# Shaping a nanobody against an Lrp/AsnC regulator

The target is an Lrp/AsnC family transcriptional regulator from the Asgard archaea, possibly a single domain of it. The site is a mostly helical surface that mixes charged, polar and hydrophobic side chains.

Target sequence: MATPVEENYLKAYVMCTVQLGKTNEVLAALKKIPNITSVAVITGEYDIIVRVETKTMDEMYDRTQEIHLVKGIVETTTSVIQKEF

Starting nanobody: EVQLLESGGGEVQPGGSLRLSCAASGFTFSSYYMSWYRQAPGKQREWVSIIFRAGRAYYAESVKGRFTISRDNAKNTLYLQMSSLRAEDTAVYYCARLPPGARRLIAEEGVDYWGQGTLVTVKP

Structure prediction before any mutation:
Amino acid sequence: MATPVEENYLKAYVMCTVQLGKTNEVLAALKKIPNITSVAVITGEYDIIVRVETKTMDEMYDRTQEIHLVKGIVETTTSVIQKEF
Amino acid sequence: EVQLLESGGGEVQPGGSLRLSCAASGFTFSSYYMSWYRQAPGKQREWVSIIFRAGRAYYAESVKGRFTISRDNAKNTLYLQMSSLRAEDTAVYYCARLPPGARRLIAEEGVDYWGQGTLVTVKP
Repeated sequence: MATPVEENYLKAYVMCTVQLGKTNEVLAALKKIPNITSVAVITGEYDIIVRVETKTMDEMYDRTQEIHLVKGIVETTTSVIQKEF
Repeated sequence: EVQLLESGGGEVQPGGSLRLSCAASGFTFSSYYMSWYRQAPGKQREWVSIIFRAGRAYYAESVKGRFTISRDNAKNTLYLQMSSLRAEDTAVYYCARLPPGARRLIAEEGVDYWGQGTLVTVKP
């Protein structure tokens, strides 16, 4: 059995709040941003959670800034994943 | 000393085109996000466009599809190609630099250095 080659990606969740009535527009815009591996509409304090995976911290910073620029997003909070089980 | 020197402004007919340039010096240009702003007479300065370090670009809705921001990191130069110009595009256009780690990318409060501006006049 061959050991798979693991890629070292930086991984983060970006939690977003969205202006009332703008969810569909935000979802469409998020599809255009590279390195987003999932987008979920969620319940609670945030409206959308975005999974981002990049090879460098510069790319991660750029991706999180691009998400924040999406028209209809009000606030973002980024949590870089320290460890996944 | 950081300097941002705009050029390329002038008078143009509606539907015309202009290309603005901003020559940058005194810093590592390729490491910074760069923006264009504009200020029409009697109005507040407004964000026009931003370009990220690797060339990804974003635009104000009012100019999307008509303006193209670009950068030449080898020449330390920022550009704004303006097409399909309208009277409402008449303004002084400013080159702007955002500091590293800026959190307010499209508000003028996030800008740490401004150029002198170049006037674009779209004739009626």

Every structure and effect on binding described here is computed rather than measured. Numbering is sequential along each chain, not by an antibody scheme. Each step modifies the best design so far, the incumbent, and is compared with it. Substitutions are always in the binder, whose variable loops are CDR1, CDR2 and CDR3, and they carry forward only where stated.

## The three loops and the helical face

Q: In step 1, what does Ala102Pro do in CDR3?

A: The predicted effect is negative. The backbone of binder Ala102 hydrogen-bonds to target Tyr61 and Gln65, whereas the variant cannot be placed reliably. Proline lacks an amide hydrogen and restricts the backbone, which may disrupt this arrangement.

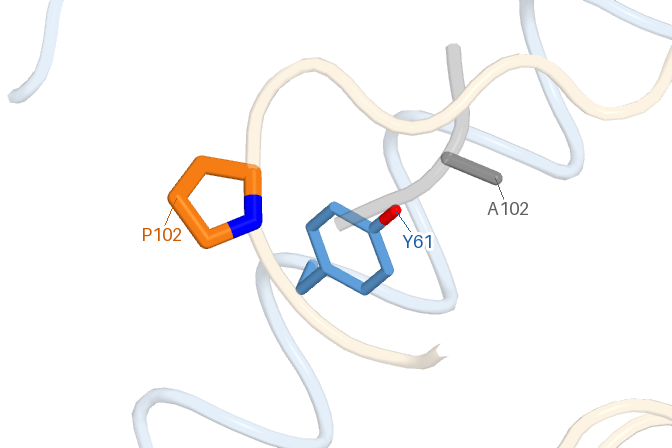
Ala102Pro is overlaid on the incumbent's pose near target Tyr61, with the old side chain gray, the new one orange and the target blue. These views use one predicted model apiece and draw its polar contacts as dashes; some don't hold up in repeat predictions, and the text doesn't count them.

Q: How does step 2 fare with Tyr58Val in CDR2 and Ala102Lys?

A: The pair is expected to reduce affinity. Binder Tyr58 hydrogen-bonds to target Glu66 and rests against Glu66 and Leu69, and valine has neither its hydroxyl nor its reach. No dependable pose emerges, and the lysine could also be responsible.

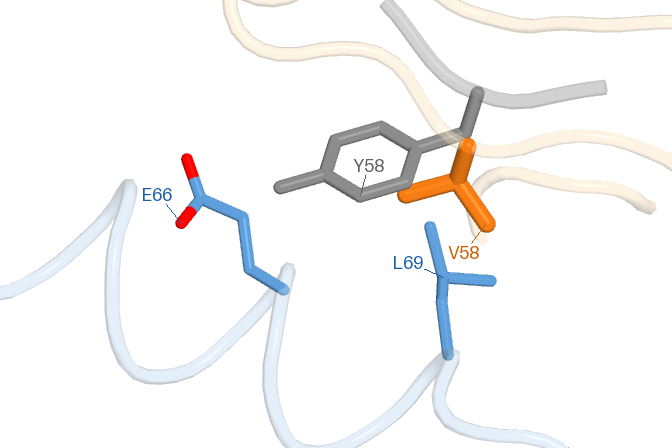
Tyr58Val is shown with target Glu66 and Leu69.

Q: What follows from Arg53Gln in CDR2 in step 3?

A: The modelled interface deteriorates. Binder Arg53 forms salt bridges with target Asp58 and Asp62 and hydrogen-bonds to the Asp58 backbone. The variant's placement is uncertain, but glutamine plausibly gives up the charge pairing while offering little hydrophobic surface in return.

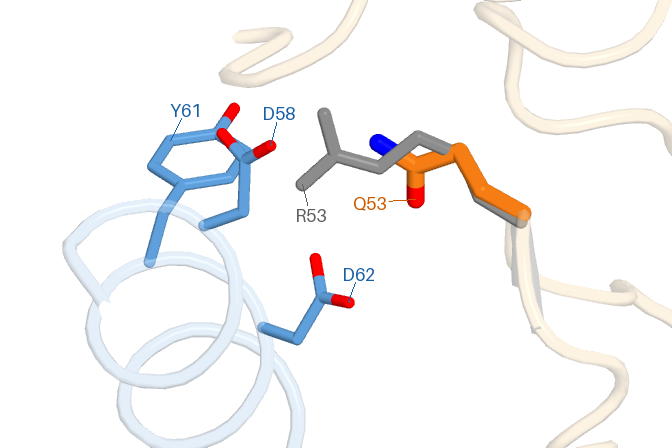
Arg53Gln is overlaid near target Asp58, Tyr61 and Asp62.

Q: Step 4 combines Phe52Lys in CDR2 with Arg103Gln in CDR3. What happens?

A: The predicted effect is strongly negative. Binder Phe52 lies against target Asp62, Gln65, Glu66 and Leu69, while binder Arg103 only grazes Gln65. Losing the central ring is the likelier cause, though neither change is isolated and the new contacts are unresolved.

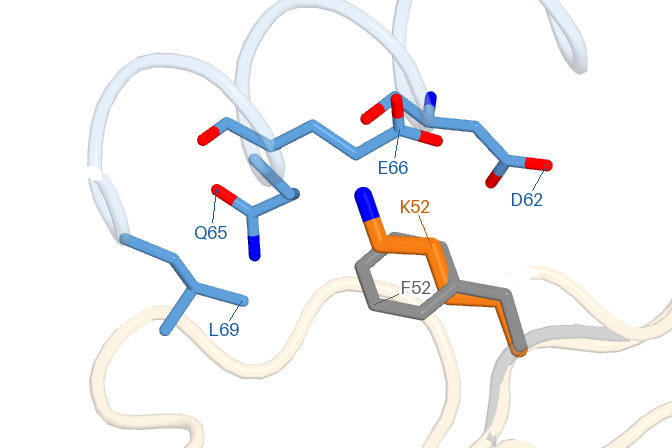
Phe52Lys is superimposed among target Asp62, Gln65, Glu66 and Leu69.

Q: What do Tyr33Ile in CDR1 and Ala54Leu in CDR2 do in step 5?

A: The modelled interface improves, and this variant becomes the incumbent. Binder Tyr33 touches target Tyr61 and hydrogen-bonds to Asp62; isoleucine instead sits against Tyr61 and Gln65. Where Ala54 has no consistent partner, leucine meets target Asp58 and Glu59, and its backbone bonds to Asp62.

Binder Arg53 gains contact with target Tyr61, trades its Asp62 salt bridge for a backbone hydrogen bond, and loses its bond to the Asp58 backbone. The backbone bond to Tyr61 passes from binder Ala102 to Gly101. A closer fit may explain the gain, but the credit belongs to the pair.

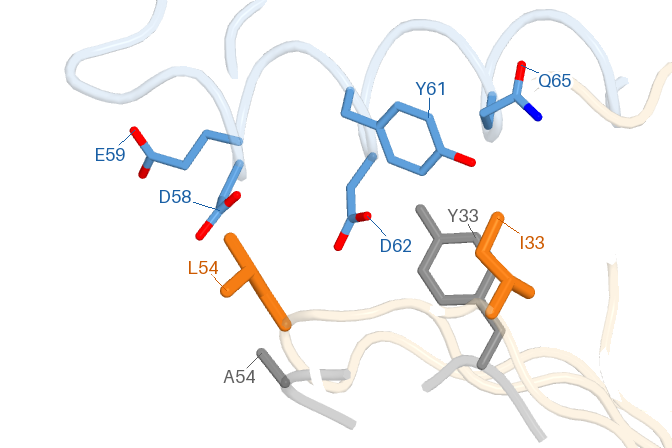
Tyr33Ile and Ala54Leu appear with target Asp58, Glu59, Tyr61, Asp62 and Gln65.

## CDR2 and the acidic patch

Q: In step 6, what comes of Arg53Asn with Arg56Asp?

A: They are expected to reduce affinity sharply. Binder Arg53 pairs with target Asp58. Binder Arg56, although near the positive target Arg63, forms a salt bridge with Glu66, touches Pro34 and bonds to the Lys32 backbone. The variant has no trustworthy pose; removing both positive charges and adding a carboxylate probably suits this acidic surface poorly.

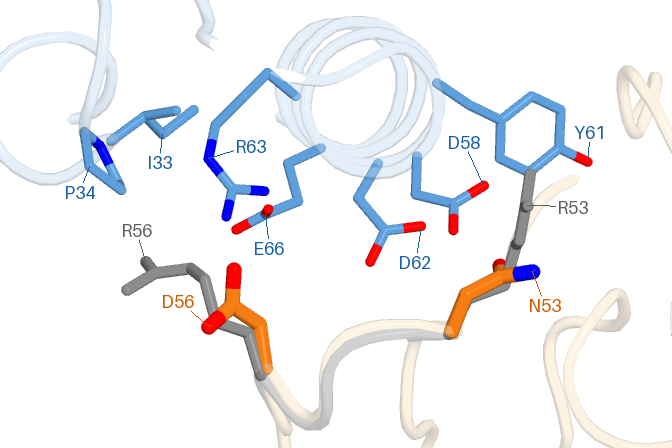
Arg53Asn and Arg56Asp are overlaid near target Pro34, Asp58, Asp62, Arg63 and Glu66.

Q: What does Tyr58Lys do in step 7?

A: The modelled interface deteriorates greatly. Lysine could in principle pair with target Glu66, yet no convincing arrangement is found. This suggests that charge cannot replace a ring that covers target Leu69 while presenting a hydroxyl to Glu66.

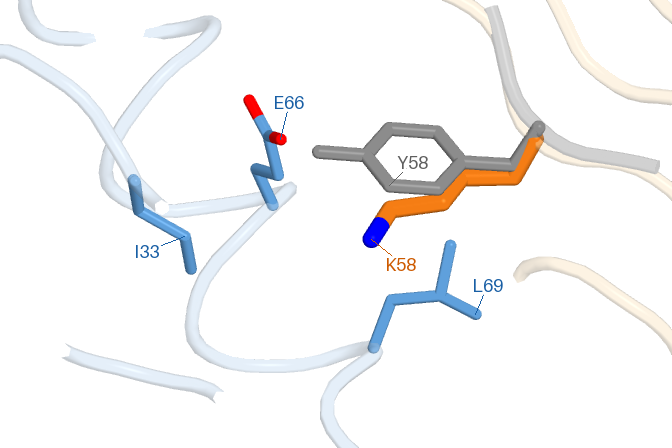
Tyr58Lys is shown with target Ile33, Glu66 and Leu69.

## CDR3 and the centre of the site

Q: Step 8 introduces Pro100Asn and Leu105Thr. What is the result?

A: The predicted effect is strongly negative. Asparagine hydrogen-bonds to target Tyr61, which proline only brushes, but threonine loses nearly all of leucine's contact with target Gln65 and Leu69. The binder's Arg104 backbone gains a bond to target His68, while binder Phe52, Tyr58 and Ala102 lose interactions with target Asp62, Leu69 and Gln65, respectively. The new polar contacts apparently fail to repay these losses.

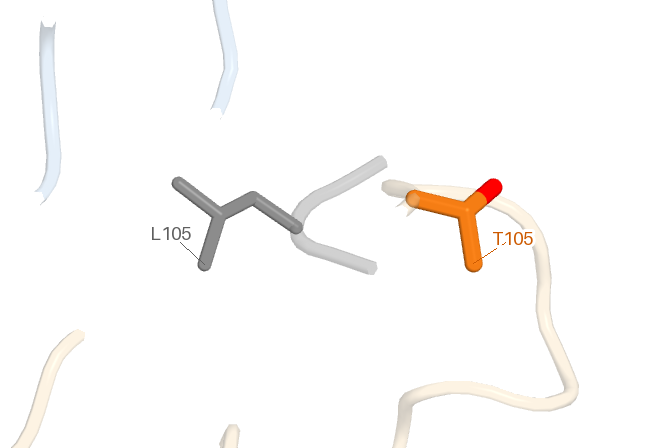
Leu105Thr is shown with the old binder laid onto the new pose.

Q: How does Arg103Lys fare in step 9?

A: The predicted effect is neutral, so the incumbent stays. Either residue hydrogen-bonds to target His68 through its backbone, which may be why exchanging one positive side chain for another matters little.

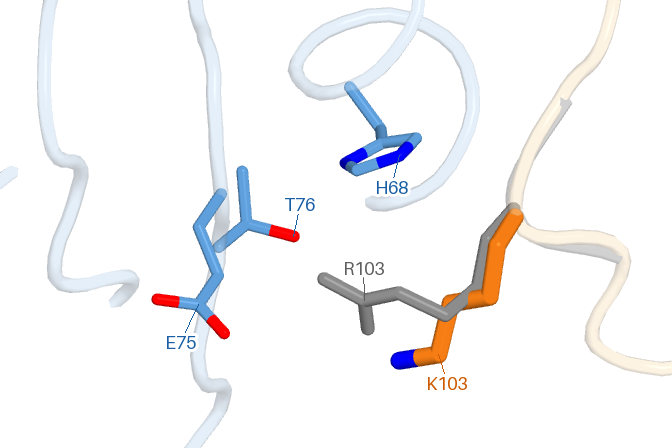
Arg103Lys appears beside target His68, Glu75 and Thr76.

Q: What happens with Phe52Ile and Arg56Gly in step 10?

A: The modelled interface deteriorates severely, leaving the binder's position uncertain. Isoleucine lacks phenylalanine's broad face for the target helix, and glycine has no side chain to reach target Lys32, Pro34 or Glu66. Either loss could account for the result.

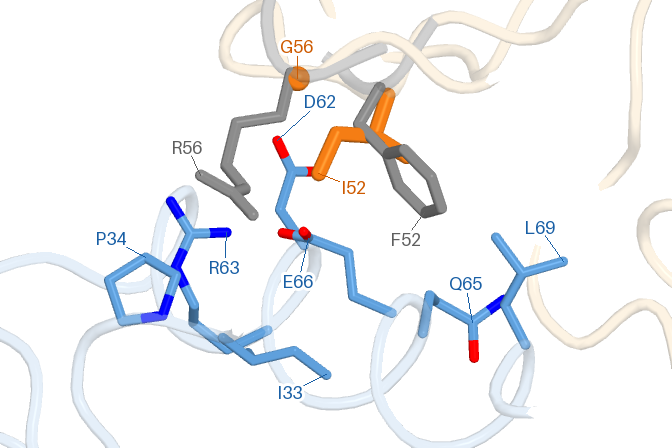
Phe52Ile and Arg56Gly are overlaid near target Pro34, Asp62, Gln65, Glu66 and Leu69.

Q: In step 11, what does Gly101Tyr do?

A: It is expected to enhance affinity and joins the incumbent. Glycine's backbone bond to target Tyr61 gives way to tyrosine packing against that residue. Binder Leu105 also reaches target His68, although binder Ala102 loses its backbone bond to Gln65. The added packing seems to outweigh the lost hydrogen bonds.

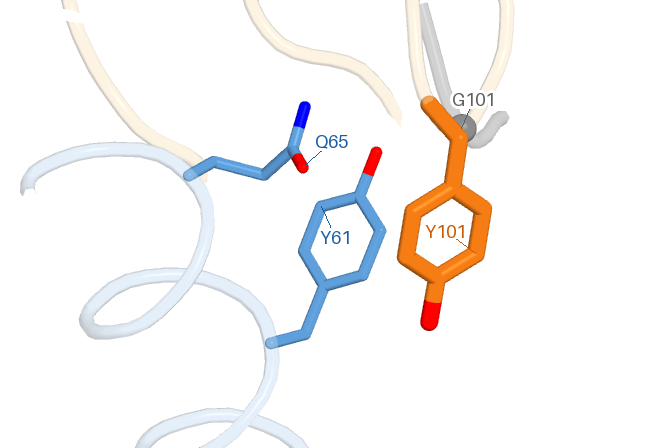
Gly101Tyr is shown with target Tyr61 and Gln65.

Q: What is the effect of Phe52Thr in step 12?

A: It is expected to reduce affinity greatly. Of phenylalanine's contacts with target Asp62, Gln65, Glu66 and Leu69, threonine keeps only a faint touch on Leu69. The binder shifts: its Pro100 meets target Tyr61 and its Tyr101 meets Thr64 and Thr78, while its Ile33, Arg53 and Leu54 all lose interactions. This lone substitution suggests that the ring seats the surrounding loops.

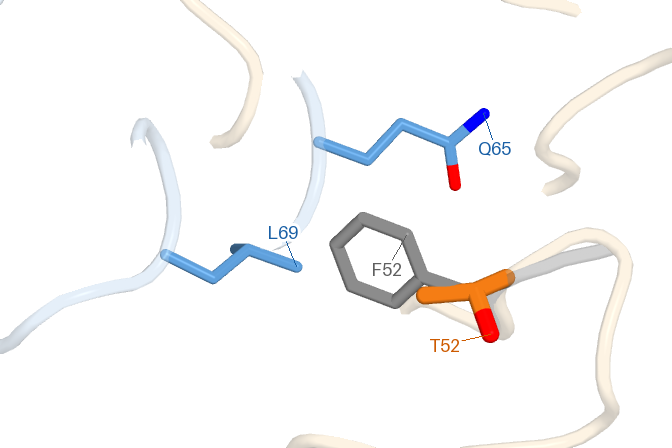
Phe52Thr appears near target Gln65 and Leu69, with the old binder laid onto the new pose.

## Around target Asp58, Tyr61 and Asp62

Q: Step 13 pairs Arg53Met with Arg56Ile. How does it fare?

A: The predicted effect is strongly negative. Neither replacement can preserve the arginines' salt bridges to target Asp58 and Glu66, and isoleucine's side chain cannot bond to the Lys32 backbone. No reliable pose is available, and the two contributions cannot be separated.

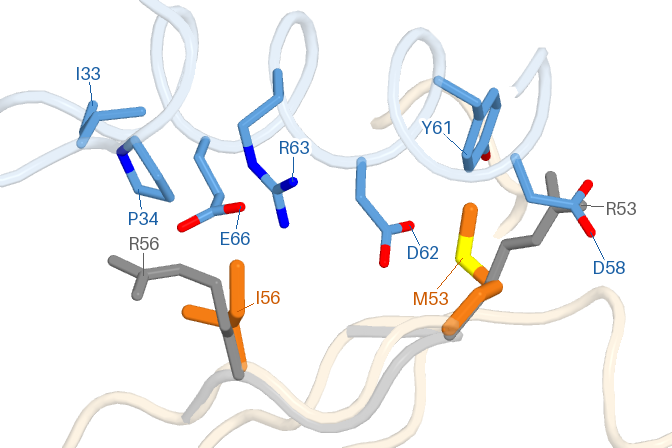
Arg53Met and Arg56Ile are superimposed near target Pro34, Asp58, Tyr61 and Glu66.

Q: What do Arg53Leu and Pro100Arg do in step 14?

A: The predicted effect is positive, and both enter the incumbent. Binder Leu53 gives up the salt bridge to target Asp58 but lies against Asp58, Tyr61 and Asp62, keeping its backbone bond to Asp62. Binder Arg100 turns proline's glancing contact with target Tyr61 into packing and a backbone hydrogen bond.

Neither is tested alone, but position 53 evidently needs no charge in this setting. That hints that losing binder Arg56 matters in steps 6 and 13.

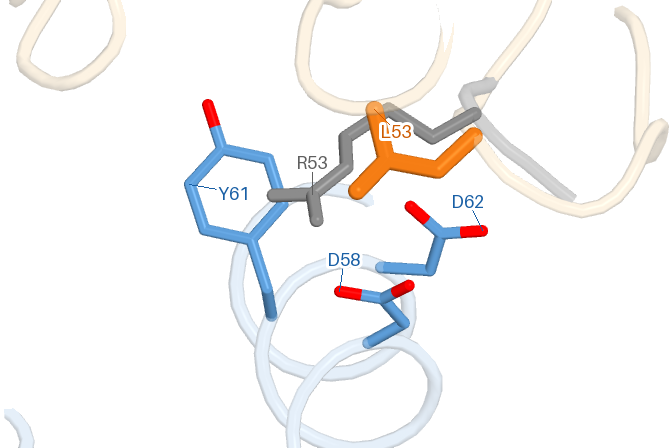
Arg53Leu is shown with target Asp58, Tyr61 and Asp62.

Q: In step 15, what follows from Phe52Lys and Leu53Ser?

A: The modelled interface deteriorates markedly. The original side chains together cover the target helix from Asp58 to Leu69. The variant's contacts cannot be assigned, but a flexible lysine and a small serine probably break up that hydrophobic cover.

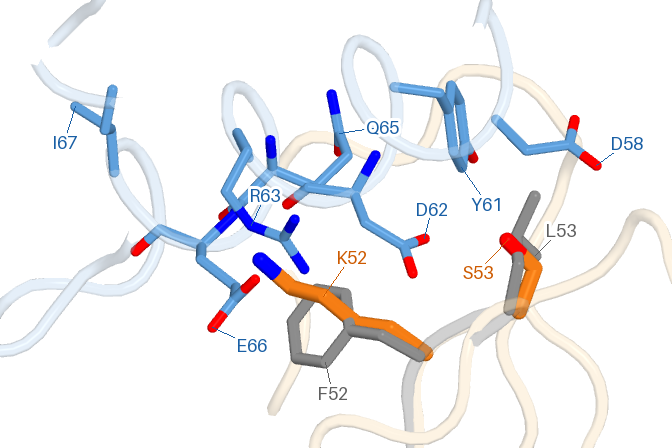
Phe52Lys and Leu53Ser are overlaid near target Asp58, Tyr61, Asp62, Gln65 and Glu66.

Q: What comes of Leu53Gly with Leu54Phe in step 16?

A: The pair is expected to reduce affinity substantially. Both leucines touch target Asp58 and bond to Asp62 through their backbones. Glycine may loosen the loop and phenylalanine may crowd it, though without a credible pose both ideas remain guesses.

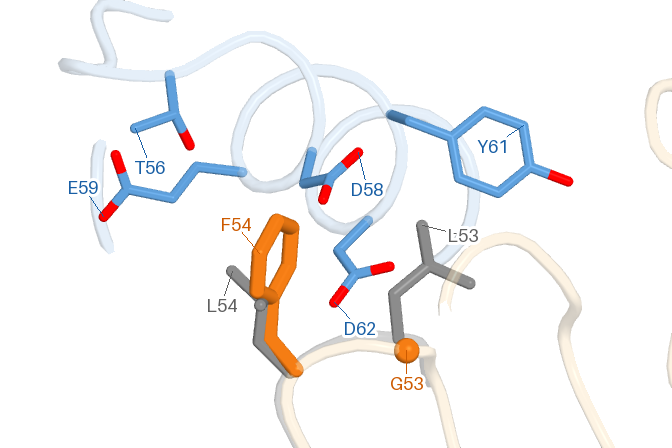
Leu53Gly and Leu54Phe are superimposed near target Asp58, Glu59, Tyr61 and Asp62.

## Around target His68 and Leu69

Q: How do Leu105Phe and Ile106Trp fare in step 17?

A: Their predicted effect is negative. Binder Leu105 touches target Gln65, His68 and Leu69, whereas phenylalanine retains only Leu69. Tryptophan keeps isoleucine's contact with Leu69 and adds target Lys71, but binder Tyr58 loses Leu69. The larger rings appear to fit less well here.

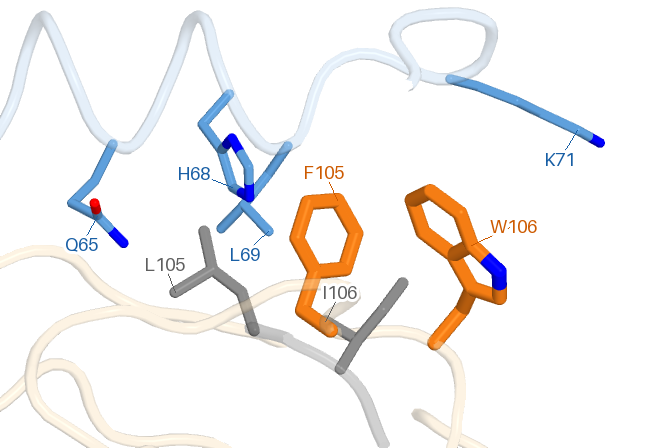
Leu105Phe and Ile106Trp appear with target Gln65, His68, Leu69 and Lys71.

Q: Step 18 combines Tyr58His and Leu105Pro. What happens?

A: The modelled interface deteriorates. Histidine preserves the hydrogen bond to target Glu66 but misses Leu69. Proline keeps target His68 while exchanging Gln65 and Leu69 for Val74 and Glu75, and binder Arg56 loses its packing against Glu66. Uncovering Leu69 is a plausible shared cause.

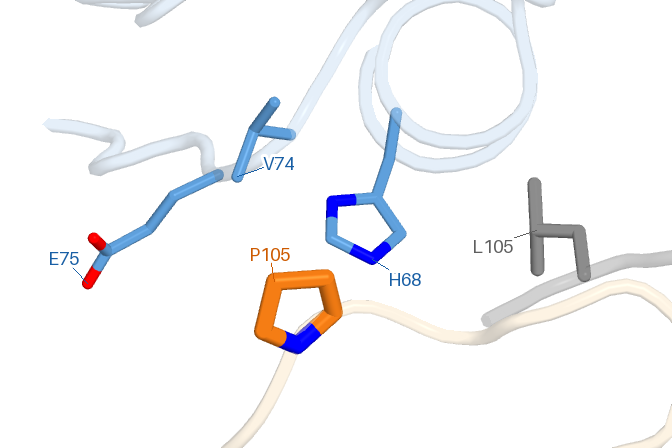
Leu105Pro appears near target His68, Val74 and Glu75, with the old binder laid onto the new pose.

## The interface as a whole

The best design comes from step 14 and carries Tyr33Ile, Arg53Leu, Ala54Leu, Pro100Arg and Gly101Tyr. Its interface is confidently modelled, and its predicted improvement over the start is large.

Final sequence: EVQLLESGGGEVQPGGSLRLSCAASGFTFSSYIMSWYRQAPGKQREWVSIIFLLGRAYYAESVKGRFTISRDNAKNTLYLQMSSLRAEDTAVYYCARLPRYARRLIAEEGVDYWGQGTLVTVKP

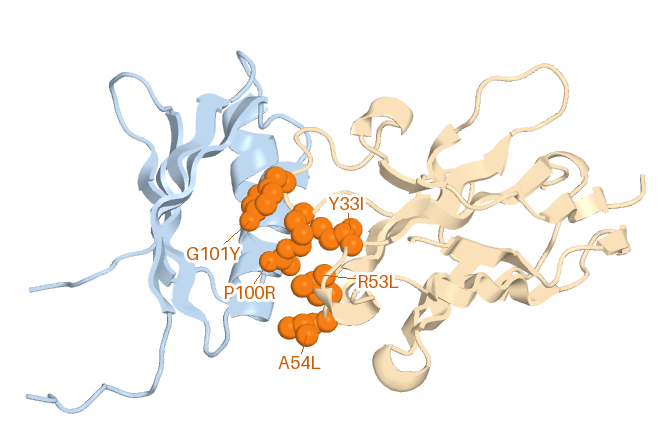
The final complex shows the target in pale blue and the binder in pale orange, with side chains that differ from the start as orange spheres.

The predictions favor a binder centred on aromatic Phe52, with Tyr58 spanning target Glu66 and Leu69, and a long, positive Arg56 reaching Glu66 and the Lys32 backbone. The evidence for Arg56 comes only from paired substitutions.

Around this centre, they favor medium-sized aliphatic side chains: binder Ile33 by target Tyr61 and Gln65, Leu53 and Leu54 by target Asp58 with backbone bonds to Asp62, and Leu105 and Ile106 over target Leu69. Binder Arg100 engages target Tyr61. Tyrosine is favored over glycine at binder position 101, although its contact with Tyr61 is not evident in the final model, and position 103 accepts arginine or lysine.

The predictions argue against replacing binder Phe52 or Tyr58 with small or charged residues, removing the positive charge at 56, or placing proline at 102. Variants with glycine or a neutral polar residue at 53, threonine or proline at 105, or bulky rings at both 105 and 106 also fare poorly. Acidic as the site is, the models favor close packing and well-placed hydrogen bonds over simply adding positive charge.